Researcher: The target is an HTH luxR-type domain-containing protein: MEISTENRDAFNALFHRKYEKLVRFAQNFVAVNSLAEEAVSDVFVSVWINRDKLPAIDNPDTYLYVSVKNRCLNTLRSKPYTVAIDEQPDIKKTEYDTPHKEMEYRELYEKLNRLINQLPEQQRLVFRMIKENGLSAKECARILNISVRTAETHVYKAVKKLEEEITAYLGYSPKKKTTKRMIMLAL

The starting minibinder is: MSLEEIFDELLDEARRQGDGSTVRALEKFRRAVRENPGDVDVVLKMLERFLGRRNRSLYERFLEAQ

Backbone model:
């Protein structure tokens, strides 16, 4: 792999395009945002510095995601603090006209986040990768080294579980059906 | 301002702010440029992006020093 002005510009463009996405992905593994940003920065520096030693890469995006995952996992093993950060992926709020509605949706949002965190670990991870990080099931499968069918099953079970729990929480009133529909569309 | 002086200034300020994550990152960026003089421009662009997201005052200092 030769160093050239075009390669430098292409790498810088890739870095700017992917940095924020990779940080959000890293937060699936490390709760502290500063550690997530550190891990992503480390990966990009290492990829560029070692570019001549790397084999031909079929899928550069997958390679970046796998590298970030592995760096985050190494960070967890070497750092004793795994303090939870409030940087949970947000469920999109629907704005309403009154403060009463905002407080009701804050409680629902908190309930939804708790339910997501109570999912089995692989279901939660695949759910966040597909629904919150915007990855396809194929991309998720490649990054986690699982089959596409397994990734699809994990997200299906996660969505089904969340729907069941939200339905039970909200009940069946017509007003709460509209709220449920909005939440399930965000999922 | 020399590259080493830029890193010294950025590190001193990050330590004064108590921003340990930025201190660690700056030390890694500095090591990368020291060990790879042919890659300084690319590494510094990555540093610029990191600072722009993590630490506005250091970002501005870095831009002024270039």

Modeller: Structures and binding outcomes alike are a model's predictions for each variant, not measurements.

Researcher: What does R53L, in the binder's third helix, do?

Modeller: The model rates it less likely to bind than the starting design, which stays the parent. Leucine still rests against target Tyr19 and Glu20, but loses arginine's salt bridges to Glu20 and Glu37. Positive charge seems useful beside these acidic residues.

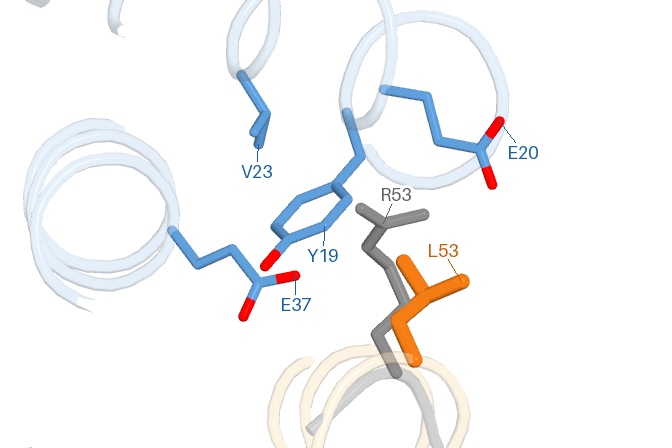
R53L near target Tyr19, Glu20 and Glu37, with the old side chain gray, the new one orange and target residues blue. Here and below, any dashes link polar atoms that lie close in one sampled model; a bond that most other predictions lack is treated as absent in the text.

Researcher: And S21T, in the second helix?

Modeller: Predicted binding becomes less likely. Serine hydrogen-bonds to the backbone of target Ser34; threonine also bonds to Ser34 and presses against it and Glu38. Meanwhile, binder Arg24 and Arg54 stop packing against target Glu38 and Glu37, respectively, so the added methyl may disturb its neighbours.

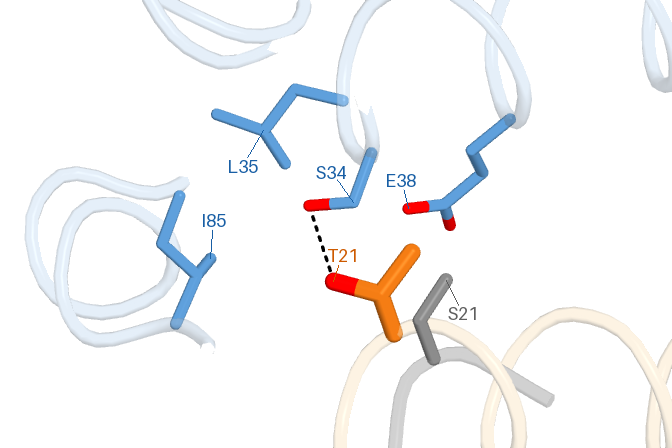
S21T beside target Ser34, Leu35 and Glu38.

Researcher: How does F50E fare in the third helix?

Modeller: It is far less likely to bind, by the model. Phenylalanine lies against target Glu37, so glutamate would probably bring like charges together while removing a broad packing surface. That is an inference, since the variant has no reliable predicted placement.

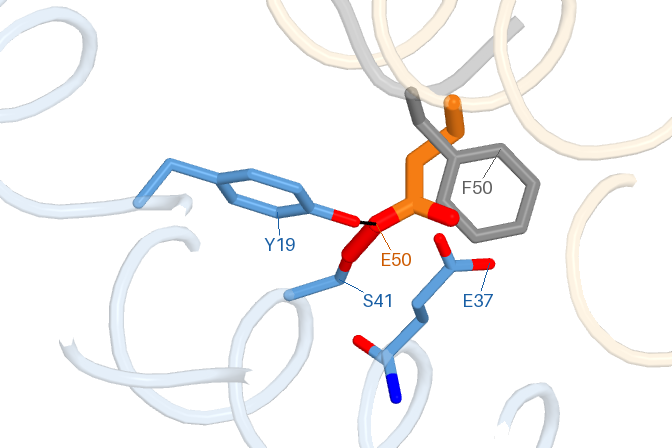
F50E with target Tyr19, Glu37 and Ser41.

Researcher: What about K45F, on the same helix?

Modeller: The model puts its chance of binding below the parent's. Lysine only grazes target Asn12, whereas phenylalanine meets Asn12, Phe15 and His16. Binder Arg24 loses its packing against target Glu38, but the contacts don't clearly explain the decline.

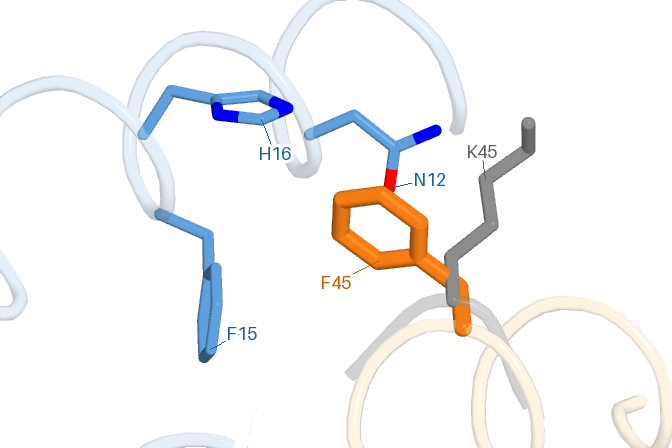
K45F near target Asn12, Phe15 and His16.

Researcher: And M46G, one residue along?

Modeller: Binding becomes far less likely, and the model cannot settle on a complex. Methionine sits among target Phe11, Phe15, Phe44 and Val45. Glycine presumably leaves that hydrophobic patch unfilled, and its flexibility may also weaken the helix.

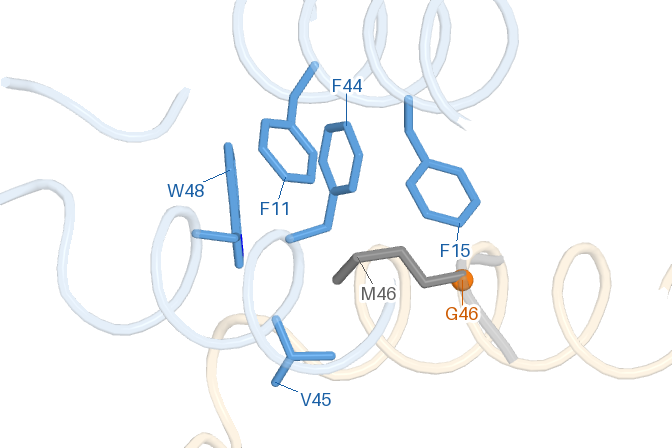
M46G laid onto the parent's pose, with target Phe11, Phe15, Phe44 and Val45.

Researcher: What happens with G38F, in the loop between these helices?

Modeller: The predicted chance of binding falls sharply, leaving no trustworthy pose. Glycine's backbone hydrogen-bonds to target Arg8. Glycine allows backbone angles that other residues resist, so phenylalanine may distort the loop or simply lack room.

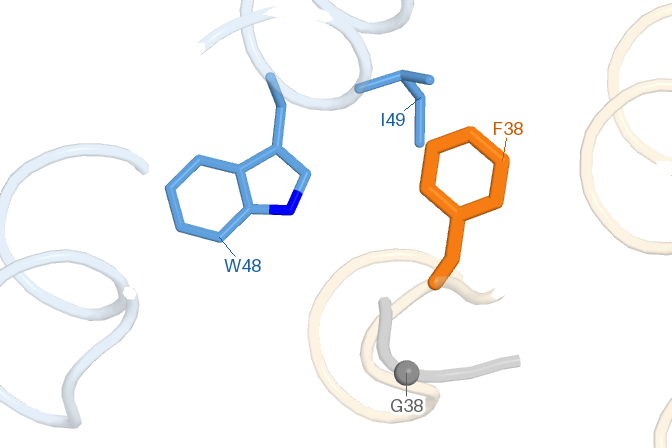
G38F laid onto the parent's pose, beside target Trp48 and Ile49.

Researcher: How about R49V, in the third helix?

Modeller: This variant is more likely to bind, by the model, and becomes the parent. Valine keeps arginine's contact with target Phe15 and His16 but gives up the salt bridge to Glu20. Binder Phe29 and Phe50 gain packing against target Ser41, while binder Val42 loses contact with target Phe11, and binder Arg53 its bridge to target Glu37. A compact nonpolar group may suit the aromatic surface and let the helices settle differently.

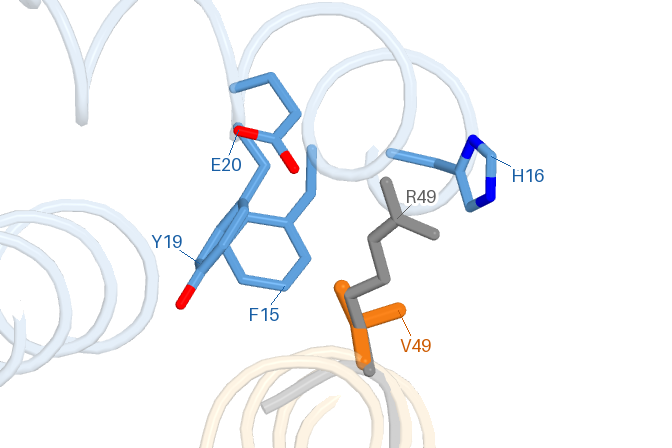
R49V with target Phe15, His16, Tyr19 and Glu20.

Researcher: What does R24Q do in the second helix?

Modeller: It makes predicted binding less likely than for the new parent. Arginine lies against target Glu38 and forms a salt bridge with it, despite the target's positive Lys79 nearby. Glutamine scarcely reaches either. Binder Ser21, Lys28 and Asp39 also lose packing, so easing the repulsion apparently doesn't repay the losses.

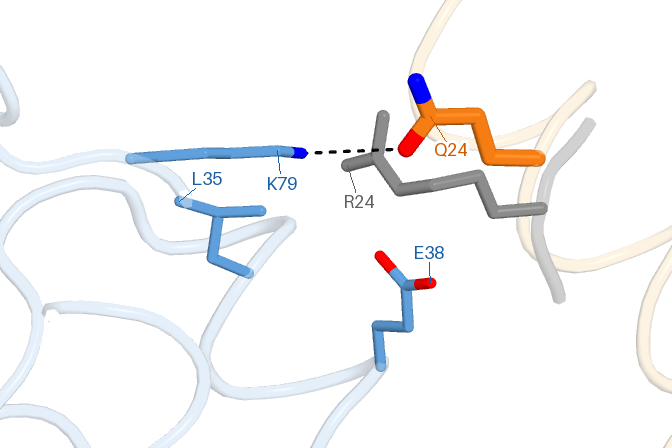
R24Q near target Leu35, Glu38 and Lys79.

Researcher: And R24A?

Modeller: Alanine also lowers the modelled likelihood of binding. Short and uncharged, it only brushes target Glu38. Binder Ser21 gains a hydrogen bond to target Ser34, which seems insufficient to replace the salt bridge.

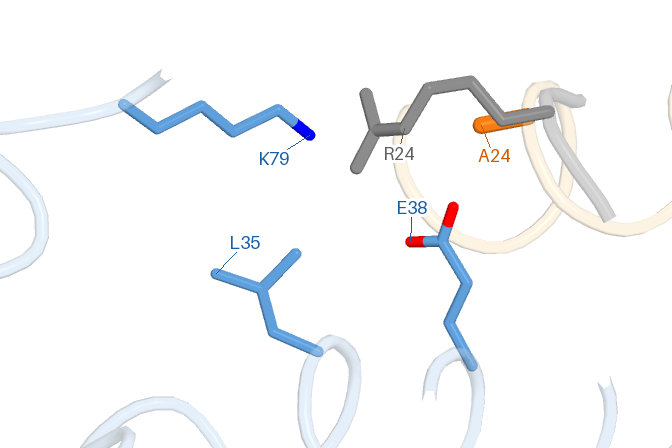
R24A near target Leu35, Glu38 and Lys79.

Researcher: What about R24T?

Modeller: It too is less likely to bind, according to the model. Threonine preserves packing against target Glu38 without the salt bridge, suggesting that arginine's charge matters beyond simple contact.

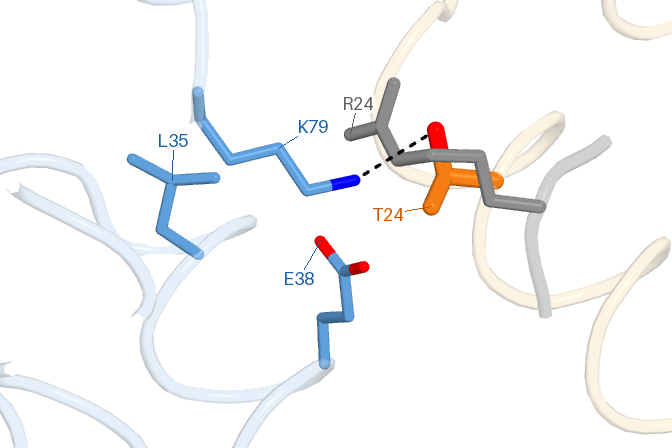
R24T near target Leu35, Glu38 and Lys79.

Researcher: How does the trial of D41W, in the third helix, turn out?

Modeller: The model considers binding less likely. Aspartate both touches target Arg8 and pairs with its charge. Tryptophan keeps the contact, but its ring appears a poor substitute for the salt bridge.

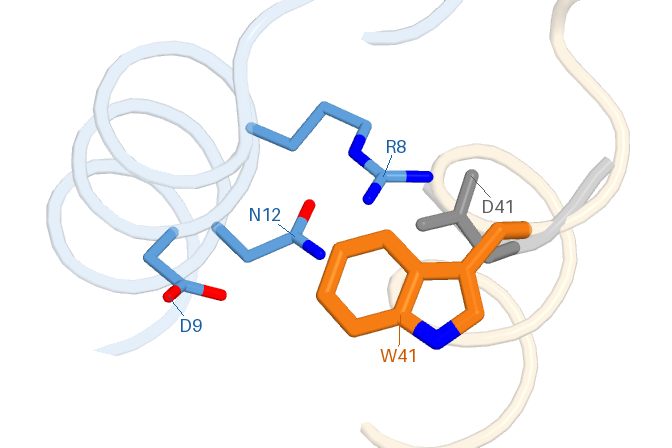
D41W with target Arg8, Asp9 and Asn12.

Researcher: Back in the second helix, what does R24I give?

Modeller: A design predicted less likely to bind. Isoleucine hardly meets target Glu38 and cannot keep arginine's salt bridge. Binder Ser21 and Phe50 also lose packing against target Ser34 and Ser41, respectively. Hydrophobic bulk doesn't seem to replace charge here.

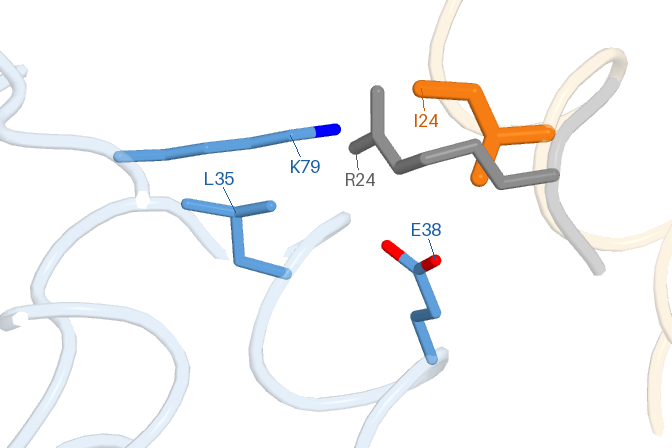
R24I near target Leu35, Glu38 and Lys79.

Researcher: And D39P, in the loop?

Modeller: The model finds binding far less likely and offers no dependable arrangement. Aspartate hydrogen-bonds to target Trp48, nestles against Trp48 and Ile49, and forms a salt bridge with Arg51. Proline's side chain cannot supply those polar interactions, and its ring may constrain the loop.

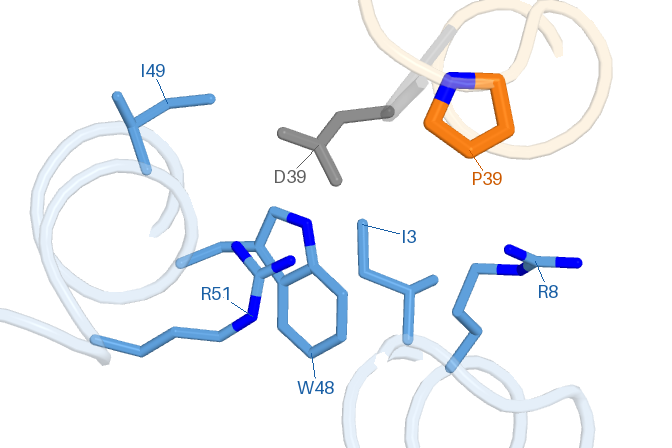
D39P laid onto the parent's pose, with target Trp48, Ile49 and Arg51.

Researcher: What comes of R54K, in the third helix?

Modeller: Its predicted chance of binding drops. In the parent, arginine touches target Ser34; lysine keeps the positive charge and touches both Ser34 and Glu37. These contacts don't explain the result.

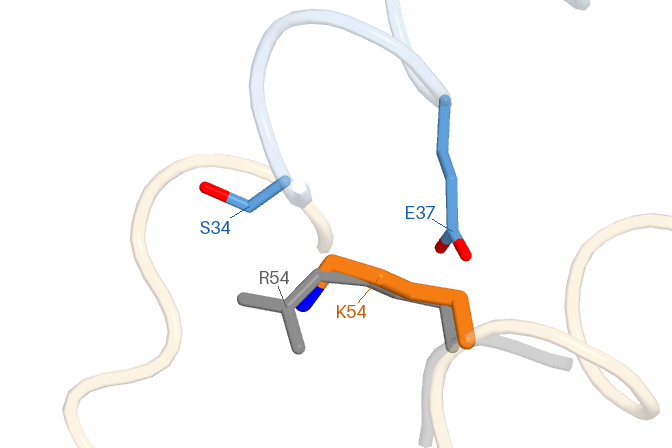
R54K beside target Ser34 and Glu37.

Researcher: And R53G, next door?

Modeller: That is less likely to bind, by the model. Arginine's packing against target Tyr19 and Glu20 disappears, along with its salt bridge to Glu20, leaving only a faint contact with Glu37. As with leucine, lost charge is a plausible cause, and glycine may also loosen the helix.

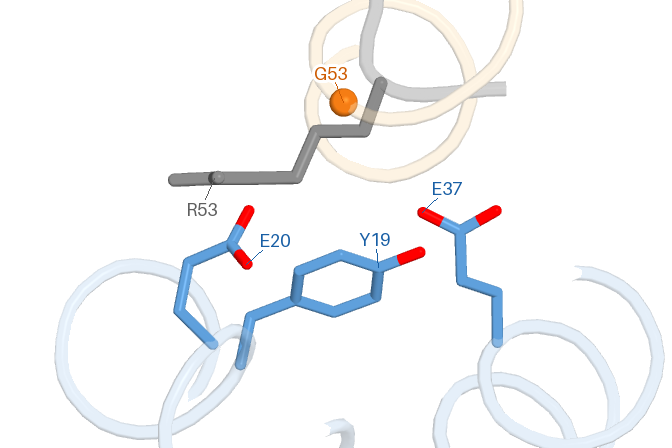
R53G with target Tyr19, Glu20 and Glu37.

Researcher: How does N36I fare in the loop?

Modeller: Predicted binding becomes much less likely. Asparagine rests against target Ile49, while isoleucine only skims Trp48 and Ile49. Binder Asp39 and Asp41 lose packing against target Ile49 and Arg8, respectively, although binder Ser21 gains a hydrogen bond to target Ser34. The branched side chain may shift the loop out of position.

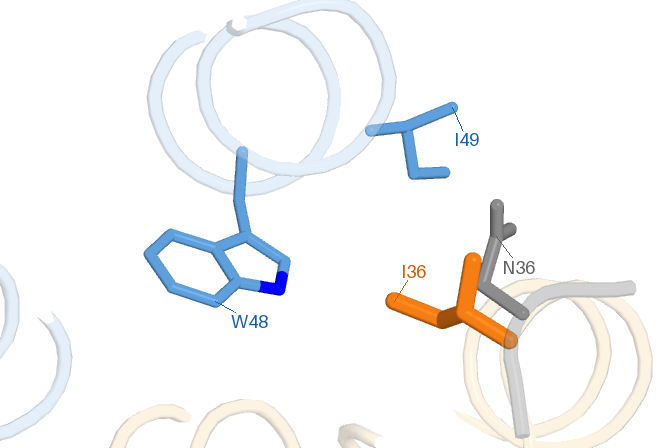
N36I beside target Trp48 and Ile49.

Researcher: What about D39W, in the same loop?

Modeller: It is far less likely to bind in the model, which cannot place it with confidence. Tryptophan lacks the carboxylate that suits target Trp48 and Arg51. Since proline fares similarly, losing those polar interactions may be the shared cause, though crowding could contribute here.

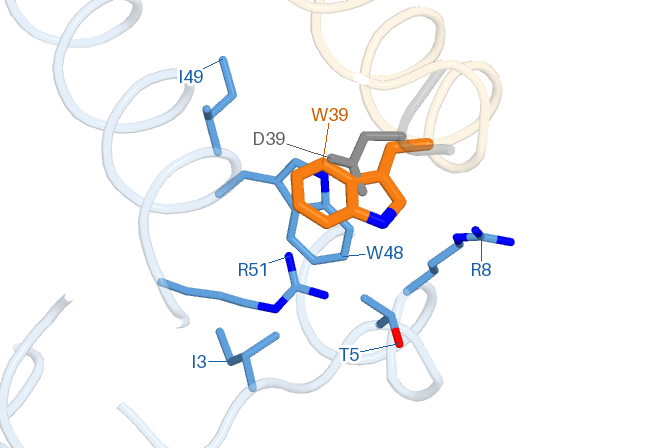
D39W laid onto the parent's pose, with target Arg8, Trp48, Ile49 and Arg51.

Researcher: And M46I, in the third helix?

Modeller: The model rates it more likely to bind, so it becomes the parent. Isoleucine keeps methionine's contacts with target Phe11, Phe15, Phe44 and Val45, and adds Ser41. Binder Val42 regains target Phe11, and binder Arg53 gains packing and a salt bridge with target Glu37, while binder Ser21, Phe29 and Asp39 shed some packing. A stiffer, branched hydrophobe may fit this patch more snugly.

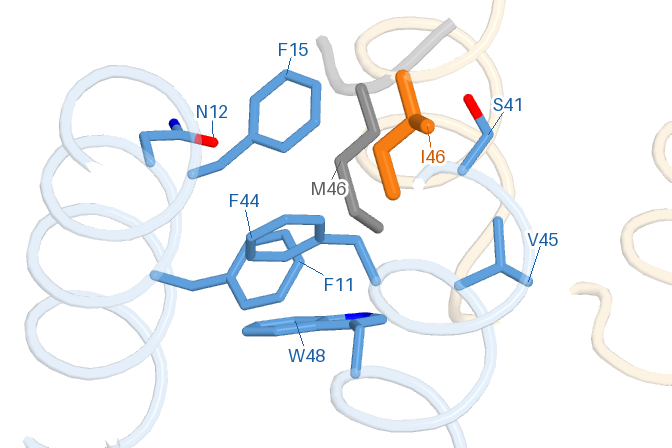
M46I among target Phe11, Phe15, Ser41, Phe44 and Val45.

Researcher: Which design comes out best overall?

Modeller: M46I/R49V, which the model finds far more likely to bind than the start, with a confidently predicted interface: MSLEEIFDELLDEARRQGDGSTVRALEKFRRAVRENPGDVDVVLKILEVFLGRRNRSLYERFLEAQ

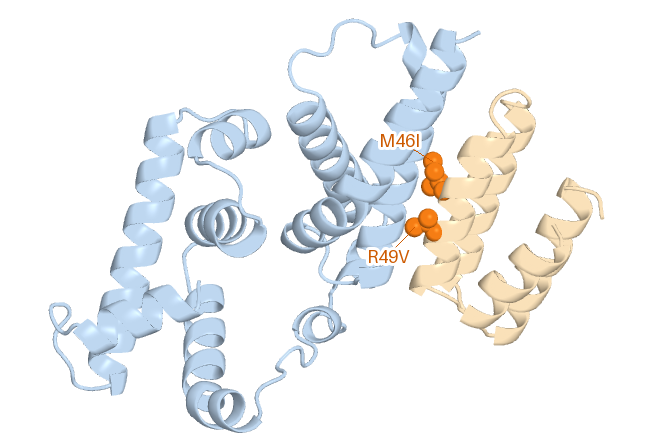
The final complex, with the target pale blue, the binder pale orange and the M46I/R49V side chains as orange spheres.

Researcher: What does this target want from a binder?

Modeller: The predictions favor a hydrophobic centre with compact, branched side chains. Binder Ile46 covers the patch formed by target Phe11, Phe15, Phe44 and Val45, and binder Val49 meets target Phe15 and Tyr19. Binder Phe29, Val42 and Phe50 add packing, though no trial changes the first two.

Around that centre, they favor complementary charges: binder Arg24 facing target Glu38, binder Arg53 facing target Glu37, and binder Asp41 facing target Arg8. Binder Lys28, also untested, pairs with target Glu38 and Asp42. In the binder's loop, they favor small residues: Gly38, polar Asn36 against target Ile49, and the binder's acidic Asp39 engaging target Trp48 and Arg51.

The model argues most strongly against glycine at binder position 46, glutamate at 50, and bulky or rigid replacements in that loop. It also disfavors removing the charges at 24, 41 and 53. Yet position 49 does better with valine despite losing a salt bridge, and phenylalanine at 45 adds contact but fares worse, so each interaction needs judging in its surroundings.